The surface this nanobody covered on the addiction module toxin RelE, from an unclassified Bacteroides, comprised a strand, a short loop and a helical face, with aromatic side chains set among charged ones. All structures and binding effects here were computed, and none was measured.

Target sequence: MIRRIIFHKHHFLEFYQNLDSEVQEKIEYVFYIIRNSEIIPSKFFKSLEGAEGLYEIRIQFSNNIFRIFCFFDEDHIVILLHGLQKKSQKLLKKEIIKAAYLRQEYYREKGIKKS

Starting nanobody, numbered sequentially rather than by an antibody scheme: QVQLVESGGGLVQAGGSLRLSCAVSGRTFGIDVMGWFRQAPGKEREFVATILWNDGDTLYADSVKGRFTISRDTAKNMVFLQMNSLKIEDTALYYCAVIFLLSLPEPGSGEKRVYWGQGTQVTVSS

Computed backbone of the complex, before any changes:
């Protein structure tokens, strides 16, 4: 295992629990690849333009696209923020802004725990 | 084989307290989330509480906030649900769940993402 994936709060879990089992299985496959592959195929994992340091995990199943936002804390720890099913470009921008806010929340709370 | 053993259910008067316990046996490495769900007769199974294994973050259904507390013992792979100020509407079959989402082995191994206990009955009387 090259990378570790962890949750930030319950946001991803709330999204995940409402998905069909086949989509959940595809997400699990992509998570396995992220944890174990030296190079993550770009079809599954891309940086977000205009949001430096944020990434999206892309899941395609049938005609549906799901996006999971994340970032790296340290080199090998992937922090899951939240997910969504394919939406309009306007709603996607809103969800990227939410992801940036959640990353800031993660670091604020990490600093508090150390104090 | 992953197995969950629940205990602590029973009959209690309204306003009373119960403590549910759940232990995971078999595969215990890579636990990501544990939680409690419940199902009353004629209703859908509903979320009660979850706890993240890595940092202990908790989430509660609105109906139980302030009355129920989920906690974990990572050394023993156990989760607990302290239920205080019980109401008649809390009557349900309570299920423990364990989730291996972020640490699943190779796809096609036959390992499941989620395992459920058999449930423990909680009955609140007036």
């Amino acid at each position: 295992m090259i990378r570790r994936i962890i949750f930030h709060k319950h946001h991803f879990l709330e999204f995940y629990q409402n998905l069909d089992s086949e989509v959940q299985e595809k997400i699990e496959y992509v998570f396995y690849i992220i944890r174990n592959s030296e190079i993550i195929p770009s079809k599954f994992f891309k940086s977000l333009e205009g949001a430096e340091g944020l990434y999206e995990i892309r899941i395609q199943f049938s005609n549906n696209i799901f996006r999971i936002f994340c970032f790296f804390d340290e080199d090998h720890i992937v922090i899951l923020l939240h997910g969504l099913q394919k939406k309009s470009q306007k709603l996607l921008k809103k969800e990227i802004i939410k992801a940036a806010y959640l990353r800031q929340e993660y670091y604020r709370e990490k600093g508090i725990k150390k104090s | 084989q992953v197995q969950l053993v629940e205990s602590g259910g029973g009959l209690v008067q309204a306003g009373g307290s119960l403590r549910l316990s759940c232990a995971v046996s078999g595969r215990t490495f890579g636990i990501d989330v544990m939680g409690w769900f419940r199902q009353a007769p004629g209703k859908e199974r509903e979320f009660v509480a979850t706890i993240l294994w890595n940092d202990g973050d908790t989430l509660y259904a609105d109906s139980v906030k302030g009355r129920f507390t989920i906690s974990r013992d990572t050394a023993k792979n156990m989760v607990f649900l302290q239920m205080n100020s019980l109401k008649i509407e809390d009557t349900a079959l309570y299920y423990c769940a364990v989730i291996f989402l972020l640490s699943l082995p190779e796809p096609g191994s036959g390992e499941k993402r989620v395992y459920w206990g058999q449930g423990t009955q909680v009955t609140v009387s007036s």

Each mutant was compared with the baseline, the best design up to that point. Mutations always refer to the binder.

## Mutant 1: I51A, D55G, L59V, L104R

In the binder's CDR2, Ile51 and Asp55 only grazed the target, while Leu59 rested on target His10 and Glu14. In CDR3, Leu104 met target Glu28 and made a backbone hydrogen bond to Arg35. The predicted verdict on binding was strongly unfavorable. No reliable pose emerged, leaving the cause unclear.

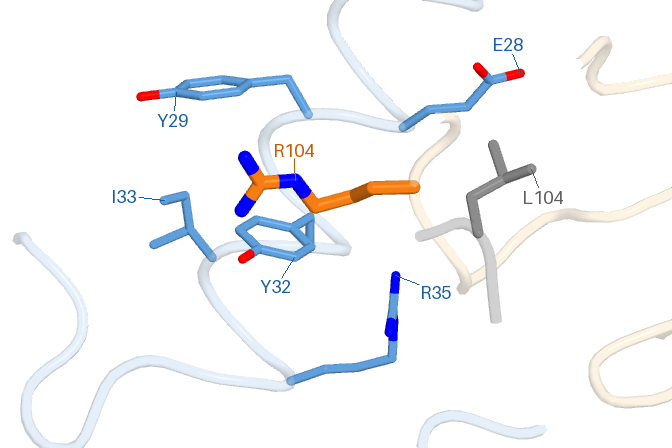
L104R overlaid on the earlier pose, with the old side chain gray, the new one orange, and target residues including Glu28, Tyr32 and Arg35 blue. Each close-up shows one of several predicted models, with close polar atoms joined by dashes; the text follows the consensus of the predictions, so the two can differ.

## Mutant 2: P107G, R113F

In CDR3, Pro107 lay against target Tyr32, and Arg113 hydrogen-bonded to target Tyr16 and Gln24 and formed a salt bridge with Glu28. The pair appeared highly detrimental to modelled binding. The nanobody could not be placed confidently, perhaps because phenylalanine erased the charge pairing or glycine loosened the loop.

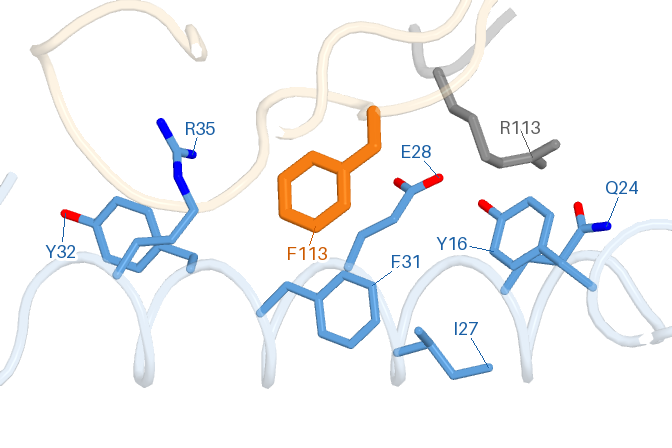
R113F with target residues including Tyr16, Gln24 and Glu28.

## Mutant 3: I99R, E106R

In CDR3, Ile99 had no lasting target contact, and Glu106 leaned on target Tyr32. For this mutant, predicted binding improved greatly, and it became the baseline.

The contacts did not explain the gain: Arg99 merely brushed target Leu13 and Tyr16, Arg106 brushed target Tyr32, and binder Arg113 lost its bond to target Gln24. Extra positive charge may have suited the target's acidic Glu25 and Glu28.

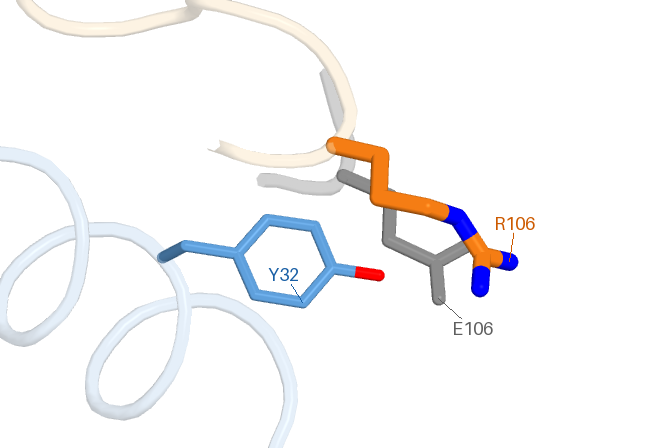
E106R with target Tyr32.

## Mutant 4: D57K, L102F, S103A, E111G

In CDR2, Asp57 paired with target Lys9 and hydrogen-bonded to His10. In CDR3, Leu102 nestled against target Ile5, Ile6, Phe7 and Phe31, Ser103 skimmed target Arg35, and Glu111 had no steady partner. The mutant was predicted to be a far poorer binder than the baseline. It had no convincing pose, possibly because lysine repelled target Lys9 or phenylalanine crowded the hydrophobic patch.

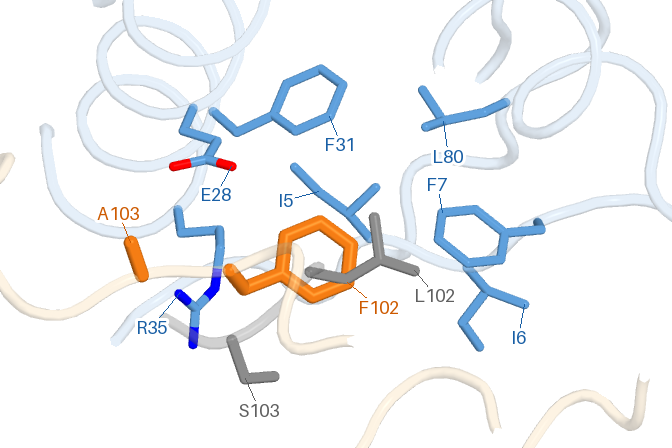
L102F and S103A with target residues including Phe7, Phe31 and Arg35.

## Mutant 5: L101F, L102Y, L104K, P107V

Along CDR3, Leu101 touched target Phe7, Tyr16 and Glu28, and Leu102 occupied the hydrophobic patch. Binder Leu104 met target Glu28 and Arg35, and Pro107 met target Tyr29 and Tyr32. Computed binding worsened sharply. No dependable pose remained; adjacent aromatic rings may have been too bulky, although any of the mutations could have contributed.

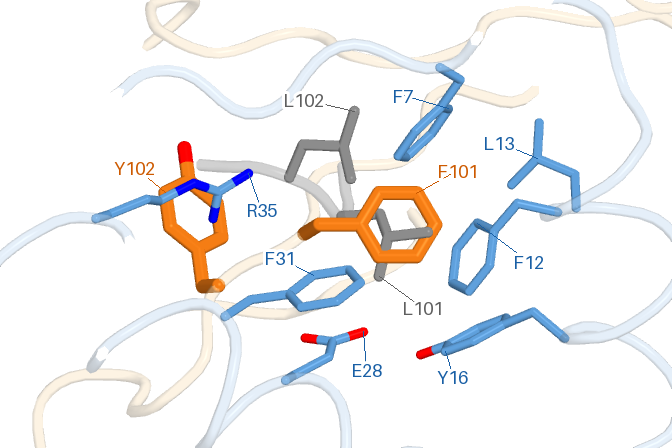
L101F and L102Y with target residues including Phe7, Tyr16 and Phe31.

## Mutant 6: S103G, R113N

Binder Ser103 lightly touched target Arg35, while Arg113 held its salt bridge to target Glu28. Here the predicted verdict was very unfavorable. The binder's placement became uncertain, plausibly because short, neutral asparagine could not replace the salt bridge.

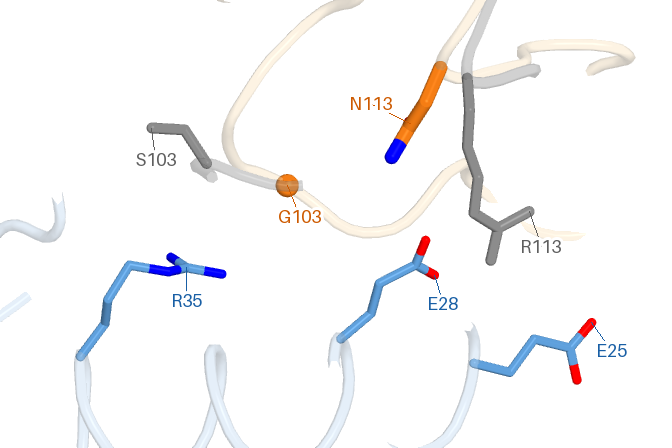
R113N and S103G overlaid on the earlier pose, with target Glu25, Glu28 and Arg35.

## Mutant 7: L52V, L102M

In CDR2, Leu52 sat against target Phe7, Lys9 and His10, while CDR3's Leu102 covered the hydrophobic patch. These mutations appeared beneficial to predicted binding, and both joined the baseline.

Val52 kept the same partners. Met102 retained target Ile5, Phe7 and Phe31 and the backbone bond to Arg35, trading Ile6 for Leu80. Binder Asp32 and Asn54 picked up target Phe7 and Ile6, respectively, though binder Asp57 lost its salt bridge. Flexible methionine may have fitted the patch better, but its effect was not isolated.

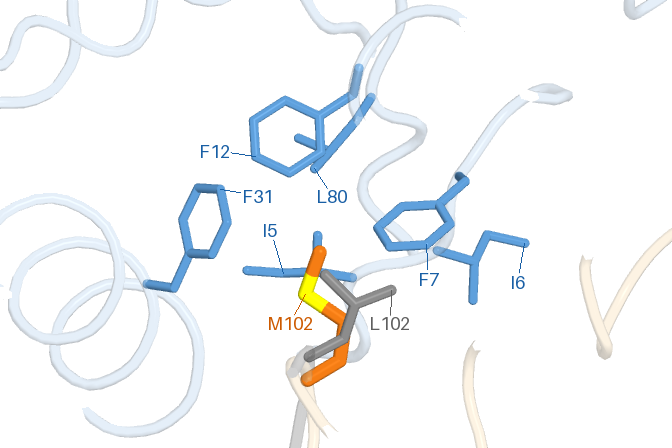
L102M with target residues including Ile5, Phe7, Phe31 and Leu80.

## Mutant 8: M102D, R106P

Binder Met102 lay in the hydrophobic patch, and Arg106 grazed target Tyr32. For this mutant, expected binding deteriorated severely. Asp102 touched only target Met1, while Pro106 rested on target Tyr32. Polar contacts formed elsewhere, but binder Val52 and Leu101 lost packing. The likely problem was placing a carboxylate, which prefers water, at a nonpolar surface.

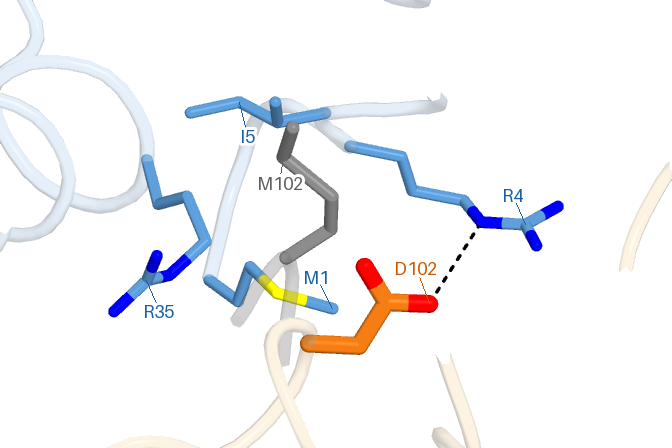
M102D, with the old binder overlaid on the new pose, and target Met1, Arg4, Ile5 and Arg35.

## Mutant 9: D55N, L59I, S103G, L104D

Binder Asp55 hydrogen-bonded to the backbone of target Lys9, and Leu59 touched target His10 and Glu14. Binder Ser103 skimmed target Arg35, and Leu104 met target Glu28 and Arg35. This was predicted to be a better binder than the baseline, and all four mutations were kept.

Asn55 bonded to the target backbone at both Phe7 and Lys9, and Ile59 added target Leu13. Gly103 took over a backbone bond to target Arg35 as Asp104 shifted to target Tyr32. Binder Thr50 also switched its hydrogen bond from target His10 to Gln17. Small adjustments across both loops may have added up.

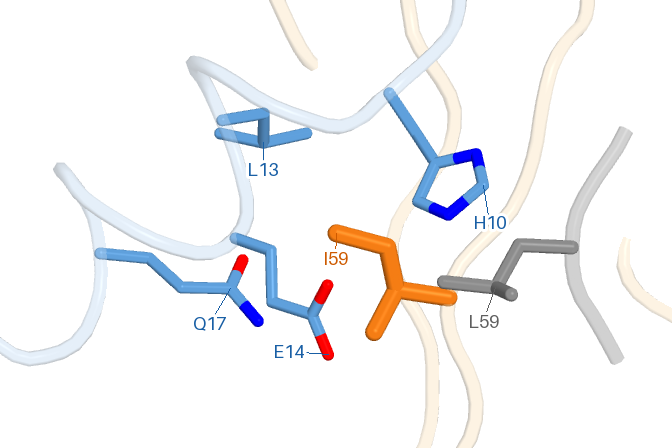
L59I with target His10, Leu13, Glu14 and Gln17.

## Mutant 10: M102L, D104L

Two original leucines returned, replacing Met102, which touched target Ile5, Phe7, Phe31 and Arg35, and Asp104, which touched target Tyr32. Modelled binding worsened greatly. The leucines kept most of those contacts, but binder Pro105 lost its packing on target Tyr32, and binder Arg106 lost its hydrogen bond there. Binder Leu101 also changed partners, suggesting that CDR3 had settled differently.

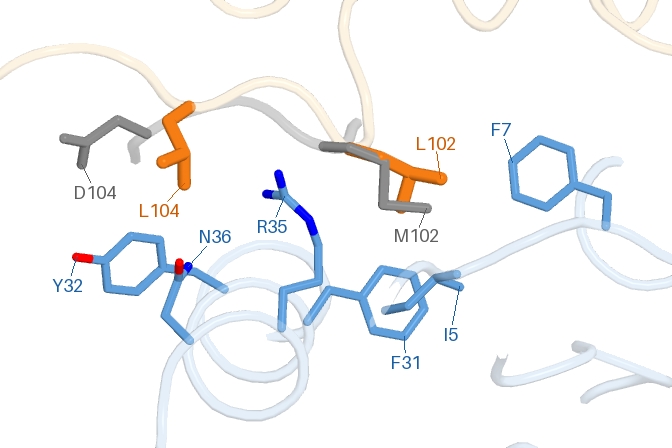
M102L and D104L with target residues including Phe7, Phe31, Tyr32 and Arg35.

## Mutant 11: R99L, R113Y

Binder Arg99 by now rested on target Tyr16, while Arg113 bonded to target Tyr16, Gln24 and Glu28. The computed verdict on this pair was strongly unfavorable. No trustworthy pose was found, possibly because two positive charges had been removed near the target's acidic stretch.

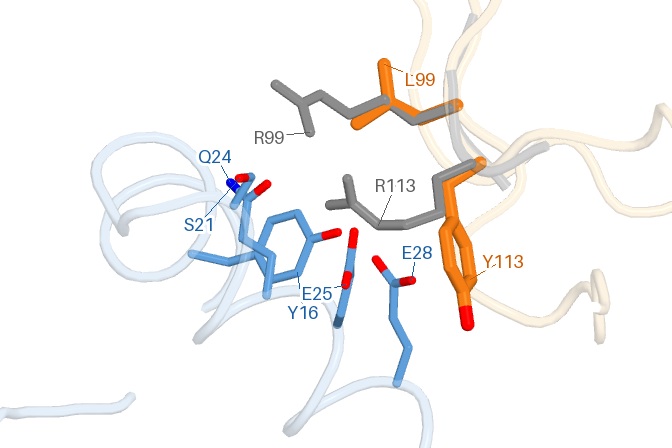
R113Y and R99L overlaid on the earlier pose, with target residues including Tyr16, Gln24 and Glu28.

## Mutant 12: V52T, I59M

Binder Val52 contacted target Phe7, His10 and Leu13, and Ile59 contacted target His10, Leu13 and Glu14. The changes appeared very detrimental to predicted binding. Met59 kept its partners, but Thr52 held only target Leu13, and binder Asn55 lost its bond to target Lys9. Swapping a methyl for a hydroxyl may have spoiled the nonpolar fit.

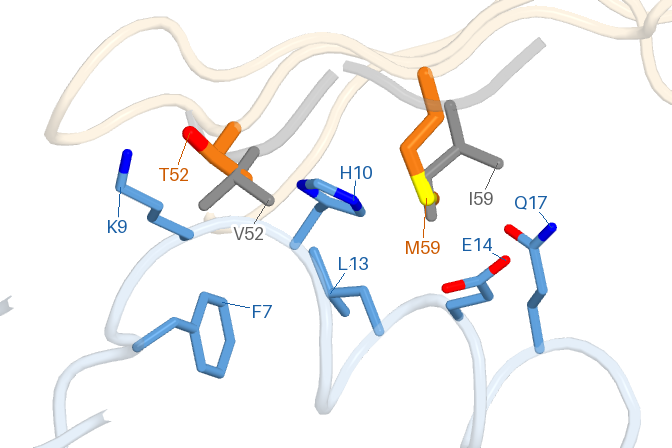
I59M and V52T with target residues including Phe7, His10 and Leu13.

## Mutant 13: V33P, D57E

In CDR1, Val33 touched target Leu13, while binder Asp57 hydrogen-bonded to both the backbone and side chain of target His10. For this mutant, predicted binding fell steeply.

Pro33 still touched target Leu13. Glu57 gained a salt bridge to target Lys9 but lost the packing and backbone bond at His10. The longer acid may have fitted this loop poorly, or proline may have distorted CDR1.

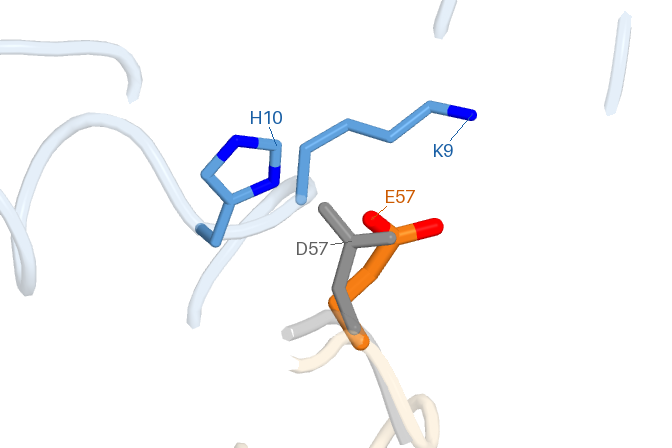
D57E with target Lys9 and His10.

## Mutant 14: L101R, D104T

Binder Leu101 lay against target Phe12 and Tyr16, and Asp104 against target Tyr32. The mutant was expected to bind far more poorly than the baseline. It lacked a reliable pose, perhaps because a long, charged arginine did not suit leucine's place among the aromatic rings.

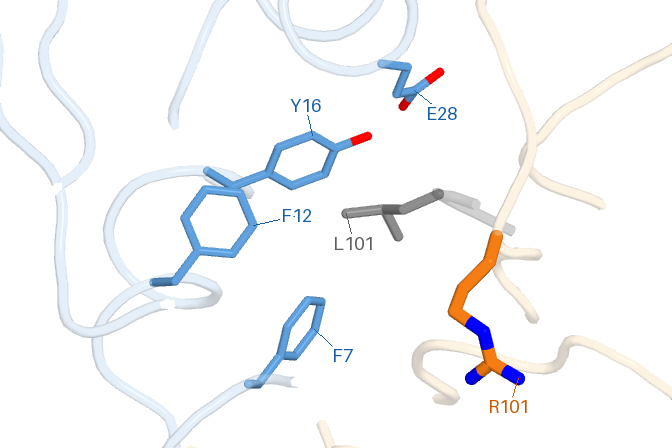
L101R overlaid on the earlier pose, with target Phe7, Phe12, Tyr16 and Glu28.

## Mutant 15: D57V, G103H

Binder Asp57 hydrogen-bonded to target His10, and Gly103 made a backbone bond to target Arg35. Predicted binding worsened. Val57 touched target Lys9 and His10 without hydrogen bonds, while His103 exchanged target Arg35 for a bond to Glu28. That new bond apparently did not repay the losses, which extended to binder Val52 and Asn55.

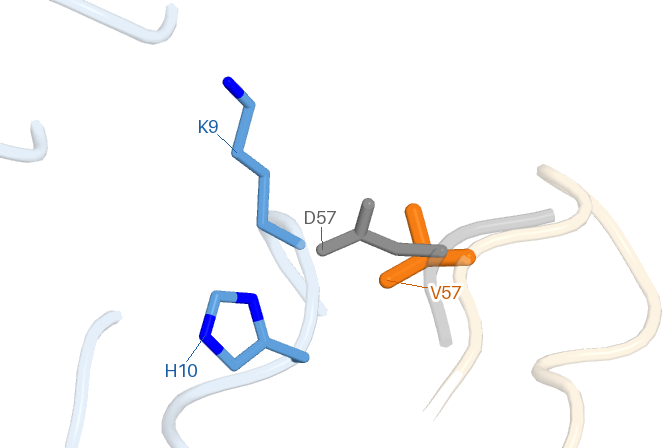
D57V with target Lys9 and His10.

## What this target wanted

The best design was mutant 9, predicted to bind far better than the start. It carried L52V, D55N, L59I, I99R, L102M, S103G, L104D and E106R.

Final sequence: QVQLVESGGGLVQAGGSLRLSCAVSGRTFGIDVMGWFRQAPGKEREFVATIVWNNGDTIYADSVKGRFTISRDTAKNMVFLQMNSLKIEDTALYYCAVRFLMGDPRPGSGEKRVYWGQGTQVTVSS

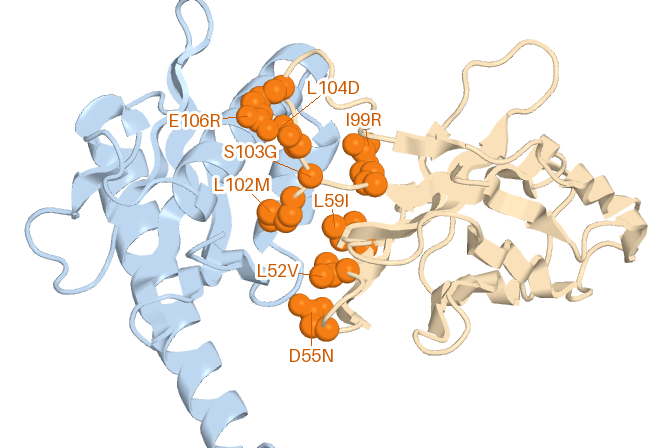
The final complex, with the target pale blue, the binder pale orange, and side chains that differ from the start as orange spheres.

Because mutations always came in groups, single-position preferences remained inferences. In the binder's CDR3, the predictions favored nonaromatic hydrophobic side chains: Leu101 against target Phe12 and Tyr16, and Met102 against target Ile5, Phe7 and Phe31. They also favored Arg113 opposite target Glu28, Arg99 beside target Tyr16, and Gly103, Asp104 and Arg106 along target Arg35 and Tyr32.

In CDR2, they favored branched, nonpolar Val52 and Ile59 around target His10 and Leu13, with short, polar Asn55 and Asp57 bonding to the target backbone.

The binder changes to avoid, judging by the mutants predicted to be weaker, were charges or aromatic rings at 101 and 102, a positive charge at 104, a polar side chain at 52, and replacement of Asp57 or Arg113.